# Editing a nanobody against glutaredoxin 1

The target is glutaredoxin 1 from Alphaproteobacteria.

Target sequence: MYDIYTRPNCVWCVRAKDLLSRKGIKFNDLDITNDDLRNDLKSKAPGIKTIPQIFMNGKRIGDYNDLVEHLKITNKI

Starting nanobody, numbered sequentially along the chain: QVQLVETGGGLVQPGGSLKLSCAASGSISSIGFAGWYRQAPGKQRELVATMGAFGYIASEDSVKGRFTISRDNAKNTVYLQMNSLKPEDTAVYYCNADFDDDPLVEYWGQGTQVTVSS

Modelled complex:
Amino acid sequence: MYDIYTRPNCVWCVRAKDLLSRKGIKFNDLDITNDDLRNDLKSKAPGIKTIPQIFMNGKRIGDYNDLVEHLKITNKI
Amino acid sequence: QVQLVETGGGLVQPGGSLKLSCAASGSISSIGFAGWYRQAPGKQRELVATMGAFGYIASEDSVKGRFTISRDNAKNTVYLQMNSLKPEDTAVYYCNADFDDDPLVEYWGQGTQVTVSS
């Protein structure tokens, strides 16, 4: 299960969601304007100050570029 | 080899409308994530609107309700309908897109001038 931490009107967040949708991959959109989700992100990725941040089954993939590389690797499988 | 070509710019009076087109050529792949940006003289380039293949949209607050981004996948073309134009919309408008075959590589068009003046 993919989880994306996002904020409203974020171009890279929209781009990451579009990429997963193009690949038919389900994901949860975790909007960090919710304080609980923002604190959850800080706990999972301490010191990371950028969004989006993408996780798969609780493991951090990273940002949009990291997501693309991850999908390239798994598509070869 | 891949080119994005913007058309539809011009001179228009305040309150007028223009429709910009961005056509992709030289690629056998479809436009993926696409958008419009603008740059006025002496200013930094700013977002206008973006659209993914699955309808995800982000747009700048000052153009919401006035500008509409759309796409025609059969023509591999992205559009920007601009209504209720204001002098502050005067800028060069640039198309930006990636393609389905490599979403890490983005392309830019040459730009089209939009001038809103009475």

Every structure and every effect on binding described here is a computational prediction, not a measurement.

## Trial 1: positions 103 and 104

In CDR3, p.Pro103Leu/p.Leu104Tyr is predicted to destabilize the complex. Originally, Pro103 lies against the target's Leu19 and Val68 while its backbone hydrogen-bonds to Arg15 and Tyr64, and the binder's Leu104 meets the target's Asn65 and Val68. The variant cannot be placed reliably, so its contacts are unknown. Losing proline's rigidity or adding bulk could each be responsible.

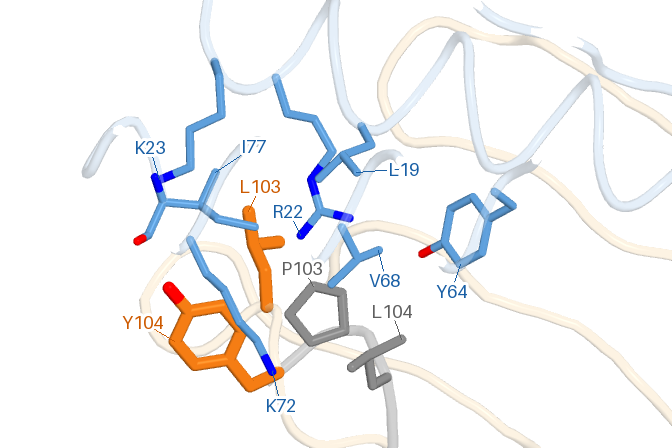
The p.Pro103Leu/p.Leu104Tyr site near target Leu19, Tyr64 and Val68, with old side chains gray, new ones orange and target residues blue. The close-ups each come from a single predicted structure, whose polar contacts are dashed; the text follows the consensus of the predictions, so the two can differ.

## Trial 2: positions 31 and 54

With p.Ile31Leu/p.Phe54Ala, the complex is predicted to be greatly stabilized. Position 31 in CDR1 makes no lasting contact in either form. In CDR2, Ala54 keeps the phenylalanine's backbone hydrogen bond to target Asp18 and its contacts with Ser21 and Arg22. The backbones of binder Gly55 and Tyr56 now bond to Asp18 too, although Ser59 loses its bond to target Asn9. Removing the ring may let CDR2 settle around the carboxylate, but that edit is not tested alone. This becomes the parent sequence.

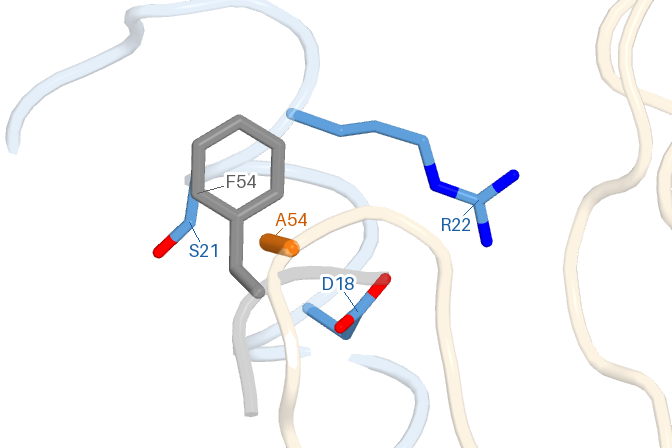
The p.Phe54Ala edit beside target Asp18, Ser21 and Arg22.

## Trial 3: positions 53 and 100

The pair p.Ala53Ile/p.Asp100Glu is predicted to destabilize the complex. Ile53 retains the backbone bond to target Asp18 but loses alanine's contact with Arg22, and binder Gly55 lets go of Asp18. In CDR3, Asp100 forms salt bridges with target Arg22 and Lys23, whereas Glu100 only grazes Arg22. A branched side chain may disturb the CDR2 turn, though the lost charge pairing could also contribute.

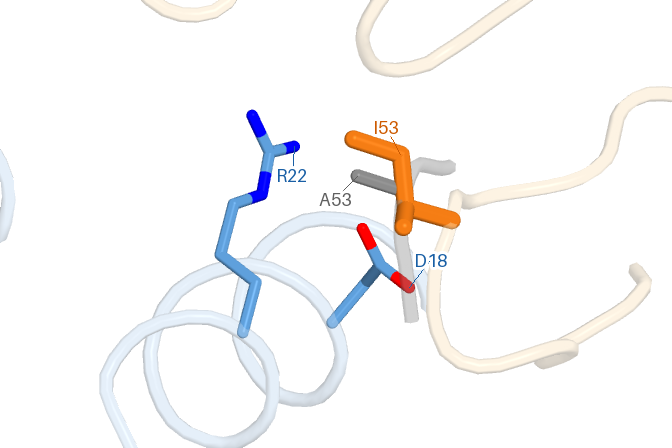
The p.Ala53Ile edit with target Asp18 and Arg22.

## Trial 4: positions 58 and 98

A more stable complex is predicted for p.Ala58Leu/p.Asp98Glu. Leu58 in CDR2 keeps alanine's contacts with target Val11 and Val14 at the start of a helix and extends to Asn9 in the preceding loop. In CDR3, the longer Glu98 shifts its salt bridge from target Arg15 to Arg22, while Pro103 regains backbone bonds to target Arg15 and Tyr64. Fuller hydrophobic coverage and a longer acidic reach are both plausible causes. Both edits enter the parent sequence.

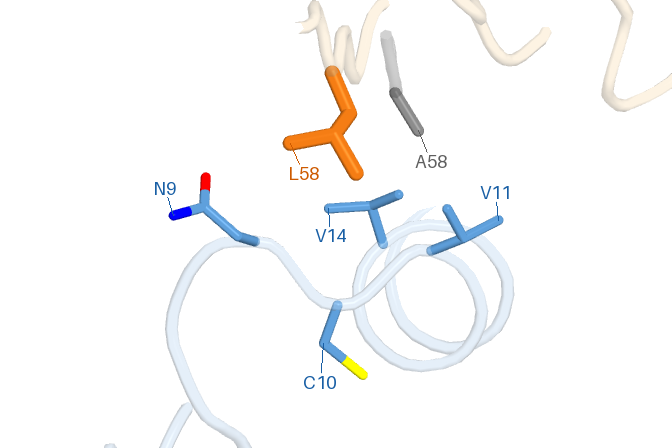
The p.Ala58Leu edit among target Asn9, Cys10, Val11 and Val14.

## Trial 5: positions 52 and 98

Introducing p.Gly52Trp/p.Glu98Asp is predicted to destabilize the complex severely. In the parent sequence, Gly52 of CDR2 just brushes target Asp18 and Glu98 pairs with target Arg22. No trustworthy binding arrangement emerges for the variant. Since Asp98 was compatible with a defined interface earlier, I suspect the tryptophan, which may have no room so near Asp18.

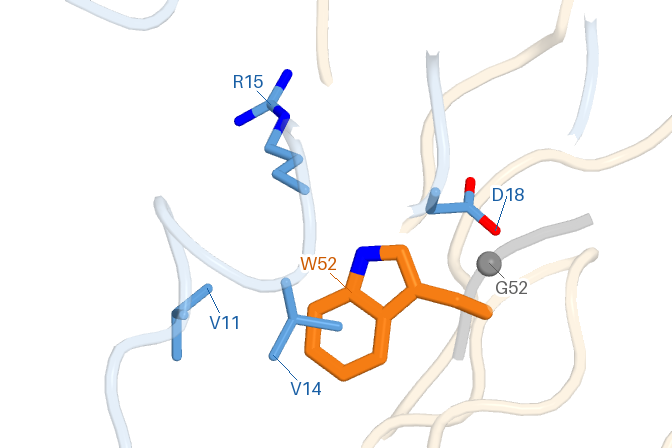
The p.Gly52Trp site near target Val11, Val14, Arg15 and Asp18.

## Trial 6: positions 33 and 58

Predicted stability is essentially unchanged by p.Phe33Val/p.Leu58Thr. Val33 in CDR1 keeps the ring's contacts with target Arg15 and Asp18 but misses Val14, and Thr58 gives up the target's valines, reaching only Asn9. Elsewhere, framework Leu47 meets target Val11, and binder Tyr56 and Glu98 gain hydrogen bonds to target Ser21 and Tyr64, respectively. These gains may offset the losses. The parent sequence is retained.

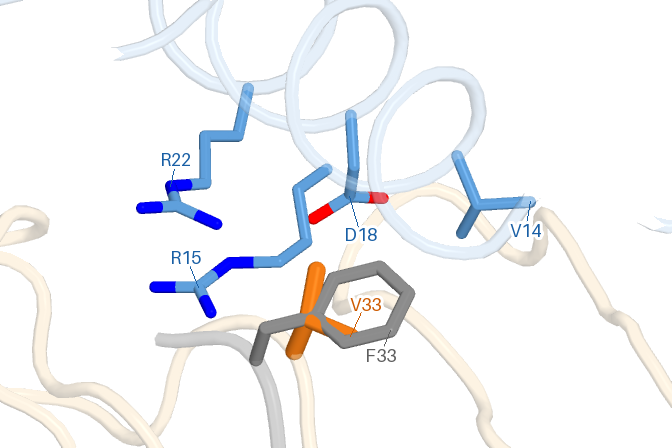
The p.Phe33Val edit facing target Val14, Arg15, Asp18 and Arg22.

## Trial 7: positions 58, 100, 104 and 106

Together, p.Leu58Met/p.Asp100Leu/p.Leu104Ile/p.Glu106Trp are predicted to destabilize the complex strongly. Met58 trades target Val14 for Cys10, and Ile104 keeps target Val68 but loses Asn65. The larger chemical change is in CDR3's charge. Leu100 touches target Arg22 but cannot replace the salt bridges to it and Lys23, while Trp106 lies against target Trp12 and Arg15 without the glutamate's pairing to Arg15. Hydrophobic contact seems a poor substitute for acids on this basic surface, though no edit is isolated.

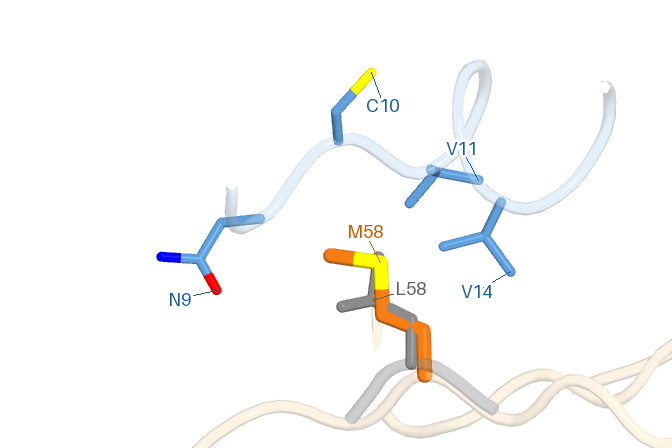
The p.Leu58Met edit with target Asn9, Cys10, Val11 and Val14.

## Trial 8: positions 33, 58, 102 and 103

A large predicted destabilization follows p.Phe33Leu/p.Leu58Tyr/p.Asp102Glu/p.Pro103Asn. Leu33 and Tyr58 both lose target Val14, and Glu102 drops the aspartate's salt bridge to target Lys72. Asn103 hydrogen-bonds to target Lys23 and still reaches Ile77, but gives up proline's contacts with Leu19 and Val68 and its backbone bonds to Arg15 and Tyr64. Binder Ala54 also releases target Asp18. Both CDR2 and CDR3 appear to slip, and the blame cannot be divided.

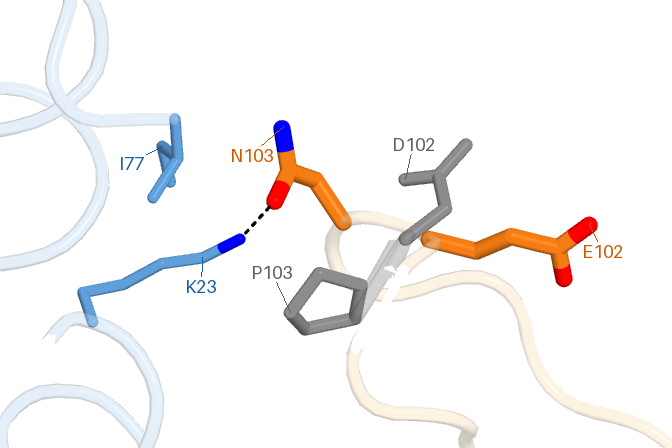
The p.Pro103Asn/p.Asp102Glu edits near target Lys23 and Ile77, with the old binder laid onto the new pose.

## Trial 9: positions 57 and 106

The combination p.Ile57Phe/p.Glu106Asp is predicted to stabilize the complex. Phe57 in CDR2 skims target Val14, where isoleucine had no persistent contact, and its neighbour Tyr56 gains contact with target Ser21. Asp106 in CDR3 preserves the salt bridge to target Arg15 with a shorter, less flexible side chain. These small differences do not clearly explain the gain. Both edits join the parent sequence.

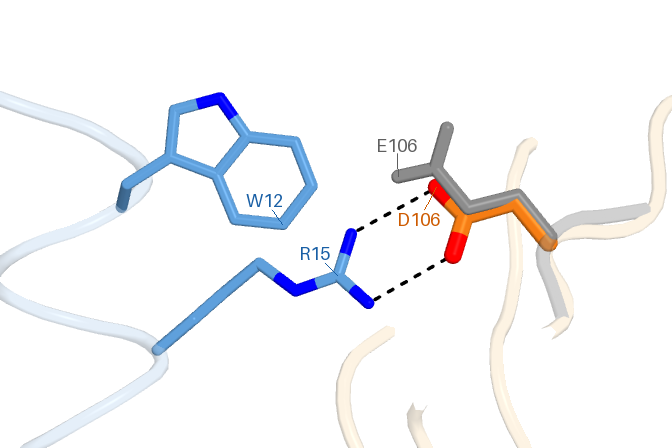
The p.Glu106Asp edit beside target Trp12 and Arg15.

## Trial 10: positions 54 and 58

For p.Ala54Gly/p.Leu58Tyr, the prediction is a much less stable complex. Gly54 keeps the backbone bond to target Asp18 but loses alanine's close fit against Asp18, Ser21 and Arg22. Tyr58 still meets target Asn9 and Val11, exchanging Cys10 for Val14. Glycine may leave the turn too flexible and poorly filled, or the tyrosine may be too bulky for its site.

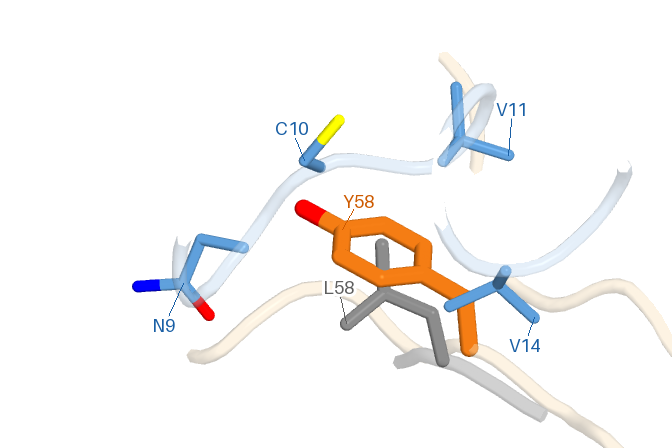
The p.Leu58Tyr edit among target Asn9, Cys10, Val11 and Val14.

## Trial 11: positions 58 and 98

Restoring the starting residues with p.Leu58Ala/p.Glu98Asp is predicted to destabilize the complex. Ala58 hardly reaches target Val11 and Val14, whereas leucine covers Asn9, Cys10 and Val11. Asp98 pairs with target Arg15 instead of Arg22, and binder Pro103 loses its backbone bond to Arg15 and its contact with target Leu19. This mirrors trial 4, supporting the longer pair without separating their contributions.

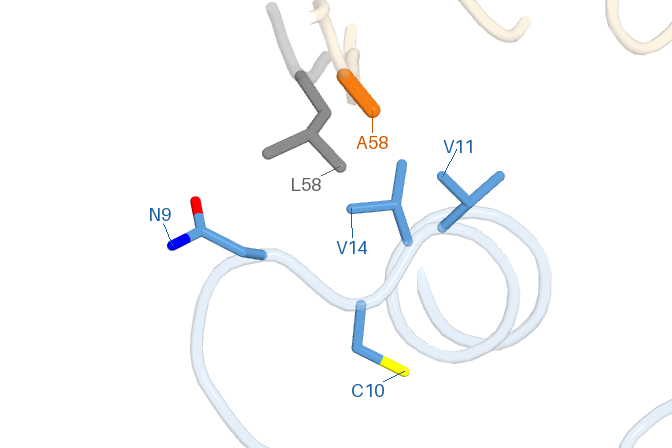
The p.Leu58Ala edit opposite target Asn9, Cys10, Val11 and Val14.

## Trial 12: positions 58 and 100

The edits p.Leu58Asn/p.Asp100Gln are predicted to destabilize the complex sharply. Asparagine puts a polar amide where leucine covers target Cys10 and Val11, and glutamine removes the charge that pairs with target Arg22 and Lys23. Either could be costly, but the variant's placement is too uncertain to show new contacts.

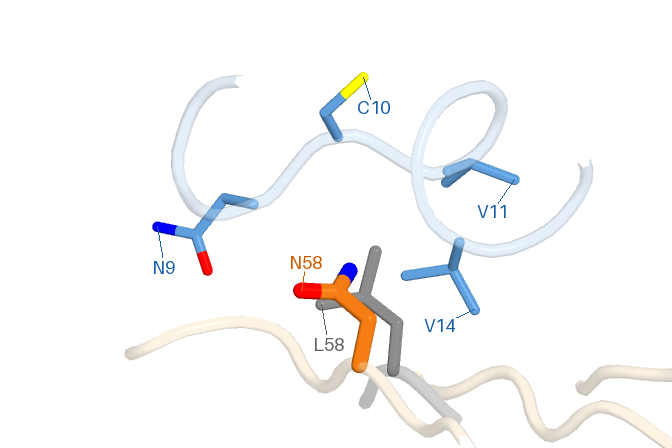
The p.Leu58Asn site near target Asn9, Cys10, Val11 and Val14.

## Trial 13: positions 33, 56, 96 and 104

With p.Phe33Leu/p.Tyr56Trp/p.Asn96Asp/p.Leu104Ser, the complex is predicted to be stabilized. Trp56 in CDR2 keeps tyrosine's contacts with target Lys17 and Asp18, extends to Phe27 in a loop, and hydrogen-bonds to Ser21. Leu33 retains only target Arg15, and Ser104 only target Val68. Asp96 in CDR3 loses asparagine's faint contact with Arg15, while binder Glu98 gains a salt bridge to that arginine and a hydrogen bond to target Tyr64.

The broad indole, which offers both surface and a hydrogen-bond donor, is an attractive explanation, but the edits come as a group. All are carried into the parent sequence.

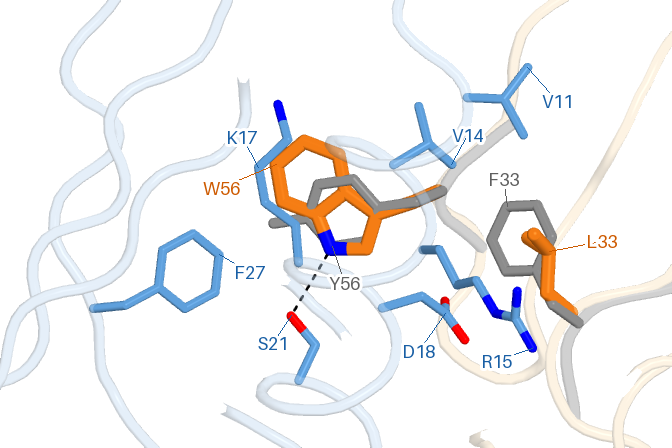
The p.Tyr56Trp/p.Phe33Leu edits with target Arg15, Lys17, Asp18, Ser21 and Phe27.

## Trial 14: positions 100 and 103

Making p.Asp100Glu/p.Pro103Lys is predicted to destabilize the complex greatly. Glu100 preserves the salt bridge to target Arg22. Lys103, however, finds no lasting partner, giving up proline's backbone bonds and its nonpolar seat among target Leu19, Val68 and Ile77. Binder Glu98 also loses its pairing with Arg22. The lysine is the likelier cause, being flexible and positively charged beside an already basic surface.

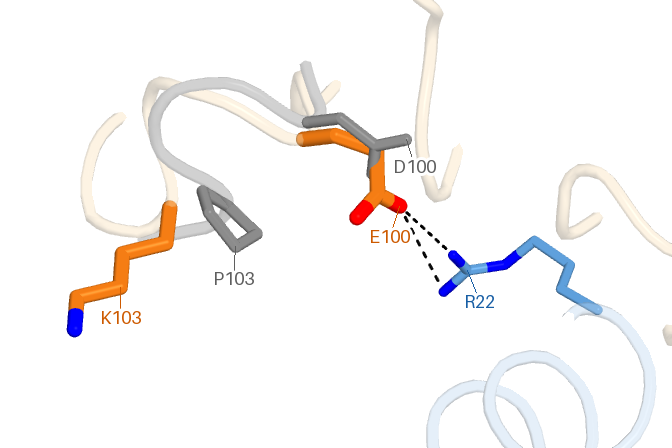
The p.Pro103Lys/p.Asp100Glu edits near target Arg22, with the old binder laid onto the new pose.

## Trial 15: positions 55 and 104

A less stable complex is predicted for p.Gly55Leu/p.Ser104Ile. Leu55 keeps glycine's backbone bond to target Asp18, but neighbouring Trp56 loses its own. Ile104 still meets target Val68 and adds a backbone bond to Arg15. With that end of the interface apparently intact, the cost may lie in CDR2, where glycine could allow a turn that leucine strains.

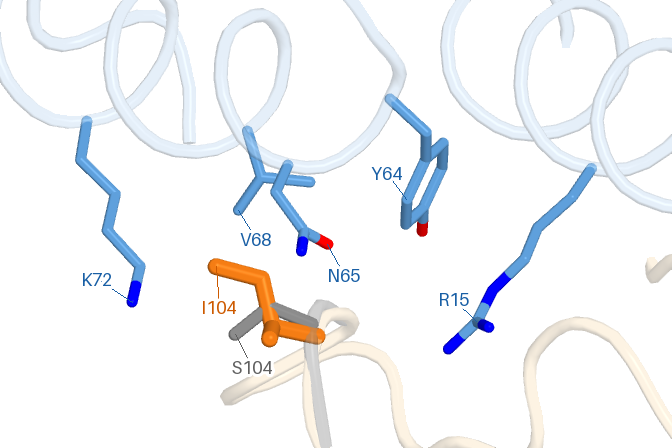
The p.Ser104Ile edit with target Arg15, Tyr64, Asn65, Val68 and Lys72.

## Trial 16: positions 56 and 58

The complex is predicted to be heavily destabilized by p.Trp56Ile/p.Leu58Tyr. Ile56 holds on to target Lys17 and Asp18 and gains Val14, but misses Phe27 and cannot make the hydrogen bond to Ser21. Tyr58 keeps target Asn9 and Val11 and loses Cys10. Losing the indole plausibly matters, but Tyr58 also accompanies the large predicted losses in trials 8 and 10, so both remain suspect.

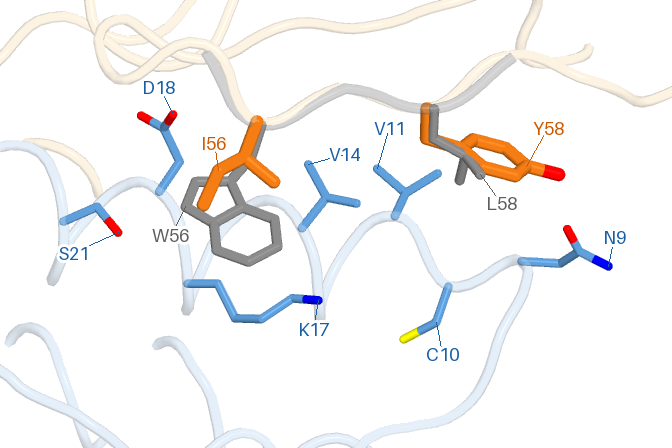
The p.Trp56Ile/p.Leu58Tyr edits along target Asn9, Cys10, Val11, Val14, Lys17, Asp18 and Ser21.

## Trial 17: positions 55 and 98

Marked destabilization is predicted for p.Gly55Gln/p.Glu98Ile. Gln55 loses glycine's backbone bond to target Asp18, and Trp56 loses its bond too. Ile98 only brushes target Tyr64, replacing a glutamate that hydrogen-bonds to it and pairs with Arg15 and Arg22. Binder Asp96 picks up a salt bridge to Arg15, apparently too little to compensate for disruption in both loops.

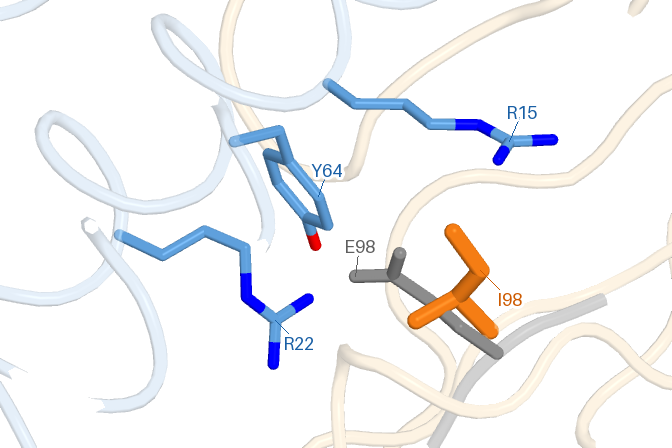
The p.Glu98Ile edit facing target Arg15, Arg22 and Tyr64.

## Trial 18: positions 100 and 102

The pair p.Asp100Glu/p.Asp102Glu leaves the predicted stability about where it was. Glu100 touches target Arg22 without aspartate's salt bridge, Glu102 loses the pairing with target Lys72, and binder Pro103 loses target Leu19 and Ile77. The contacts alone do not explain this tolerance, though retained negative charge may matter more here than exact pairing. The result also strengthens the case against Ile53 in trial 3 and Lys103 in trial 14. The parent sequence stands.

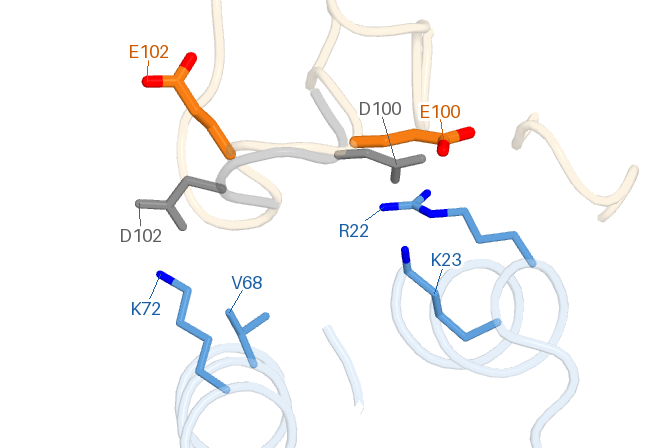
The p.Asp100Glu/p.Asp102Glu edits near target Arg22, Lys23, Val68 and Lys72.

## The resulting design

The best design comes from trial 13 and carries p.Ile31Leu/p.Phe33Leu/p.Phe54Ala/p.Tyr56Trp/p.Ile57Phe/p.Ala58Leu/p.Asn96Asp/p.Asp98Glu/p.Leu104Ser/p.Glu106Asp. It is predicted to form a far more stable complex than the starting nanobody, with a confidently modelled interface.

Final sequence: QVQLVETGGGLVQPGGSLKLSCAASGSISSLGLAGWYRQAPGKQRELVATMGAAGWFLSEDSVKGRFTISRDNAKNTVYLQMNSLKPEDTAVYYCDAEFDDDPSVDYWGQGTQVTVSS

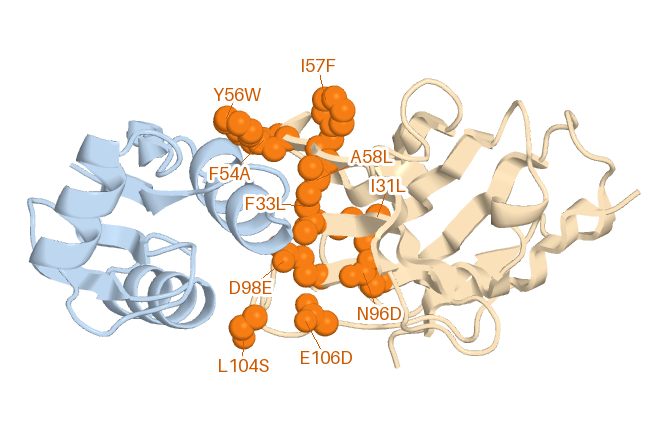
The whole final complex, target pale blue and binder pale orange, with side chains that differ from the start as orange spheres.

## What this target asks of a binder

Because edits were made in groups, preferences at individual positions are inferences. The predictions favor a compact CDR2 turn, with Gly52, Ala53, Ala54 and Gly55, that presents the backbone of positions 53 to 56 to the target's Asp18. Beside it, they favor tryptophan at 56, spanning target Lys17, Ser21 and Phe27, and leucine at 58, covering target Asn9, Cys10 and Val11 with help from framework Leu47.

In CDR3, they favor acids facing the target's basic helices: Glu98 between target Arg15 and Arg22, Asp106 at Arg15, and acids at 100 and 102 toward Arg22 and Lys72, where glutamate is tolerated. Pro103 suits the nonpolar patch of target Leu19, Val68 and Ile77, and every variant replacing it fares worse in the predictions. Positions 33 and 104 can accept smaller side chains.

The changes to avoid, on these predictions, are bulk in the CDR2 turn, glycine at 54, tyrosine at 58, loss of the aromatic ring at 56 or the proline at 103, and uncharged replacements for the acids at 98, 100 and 106.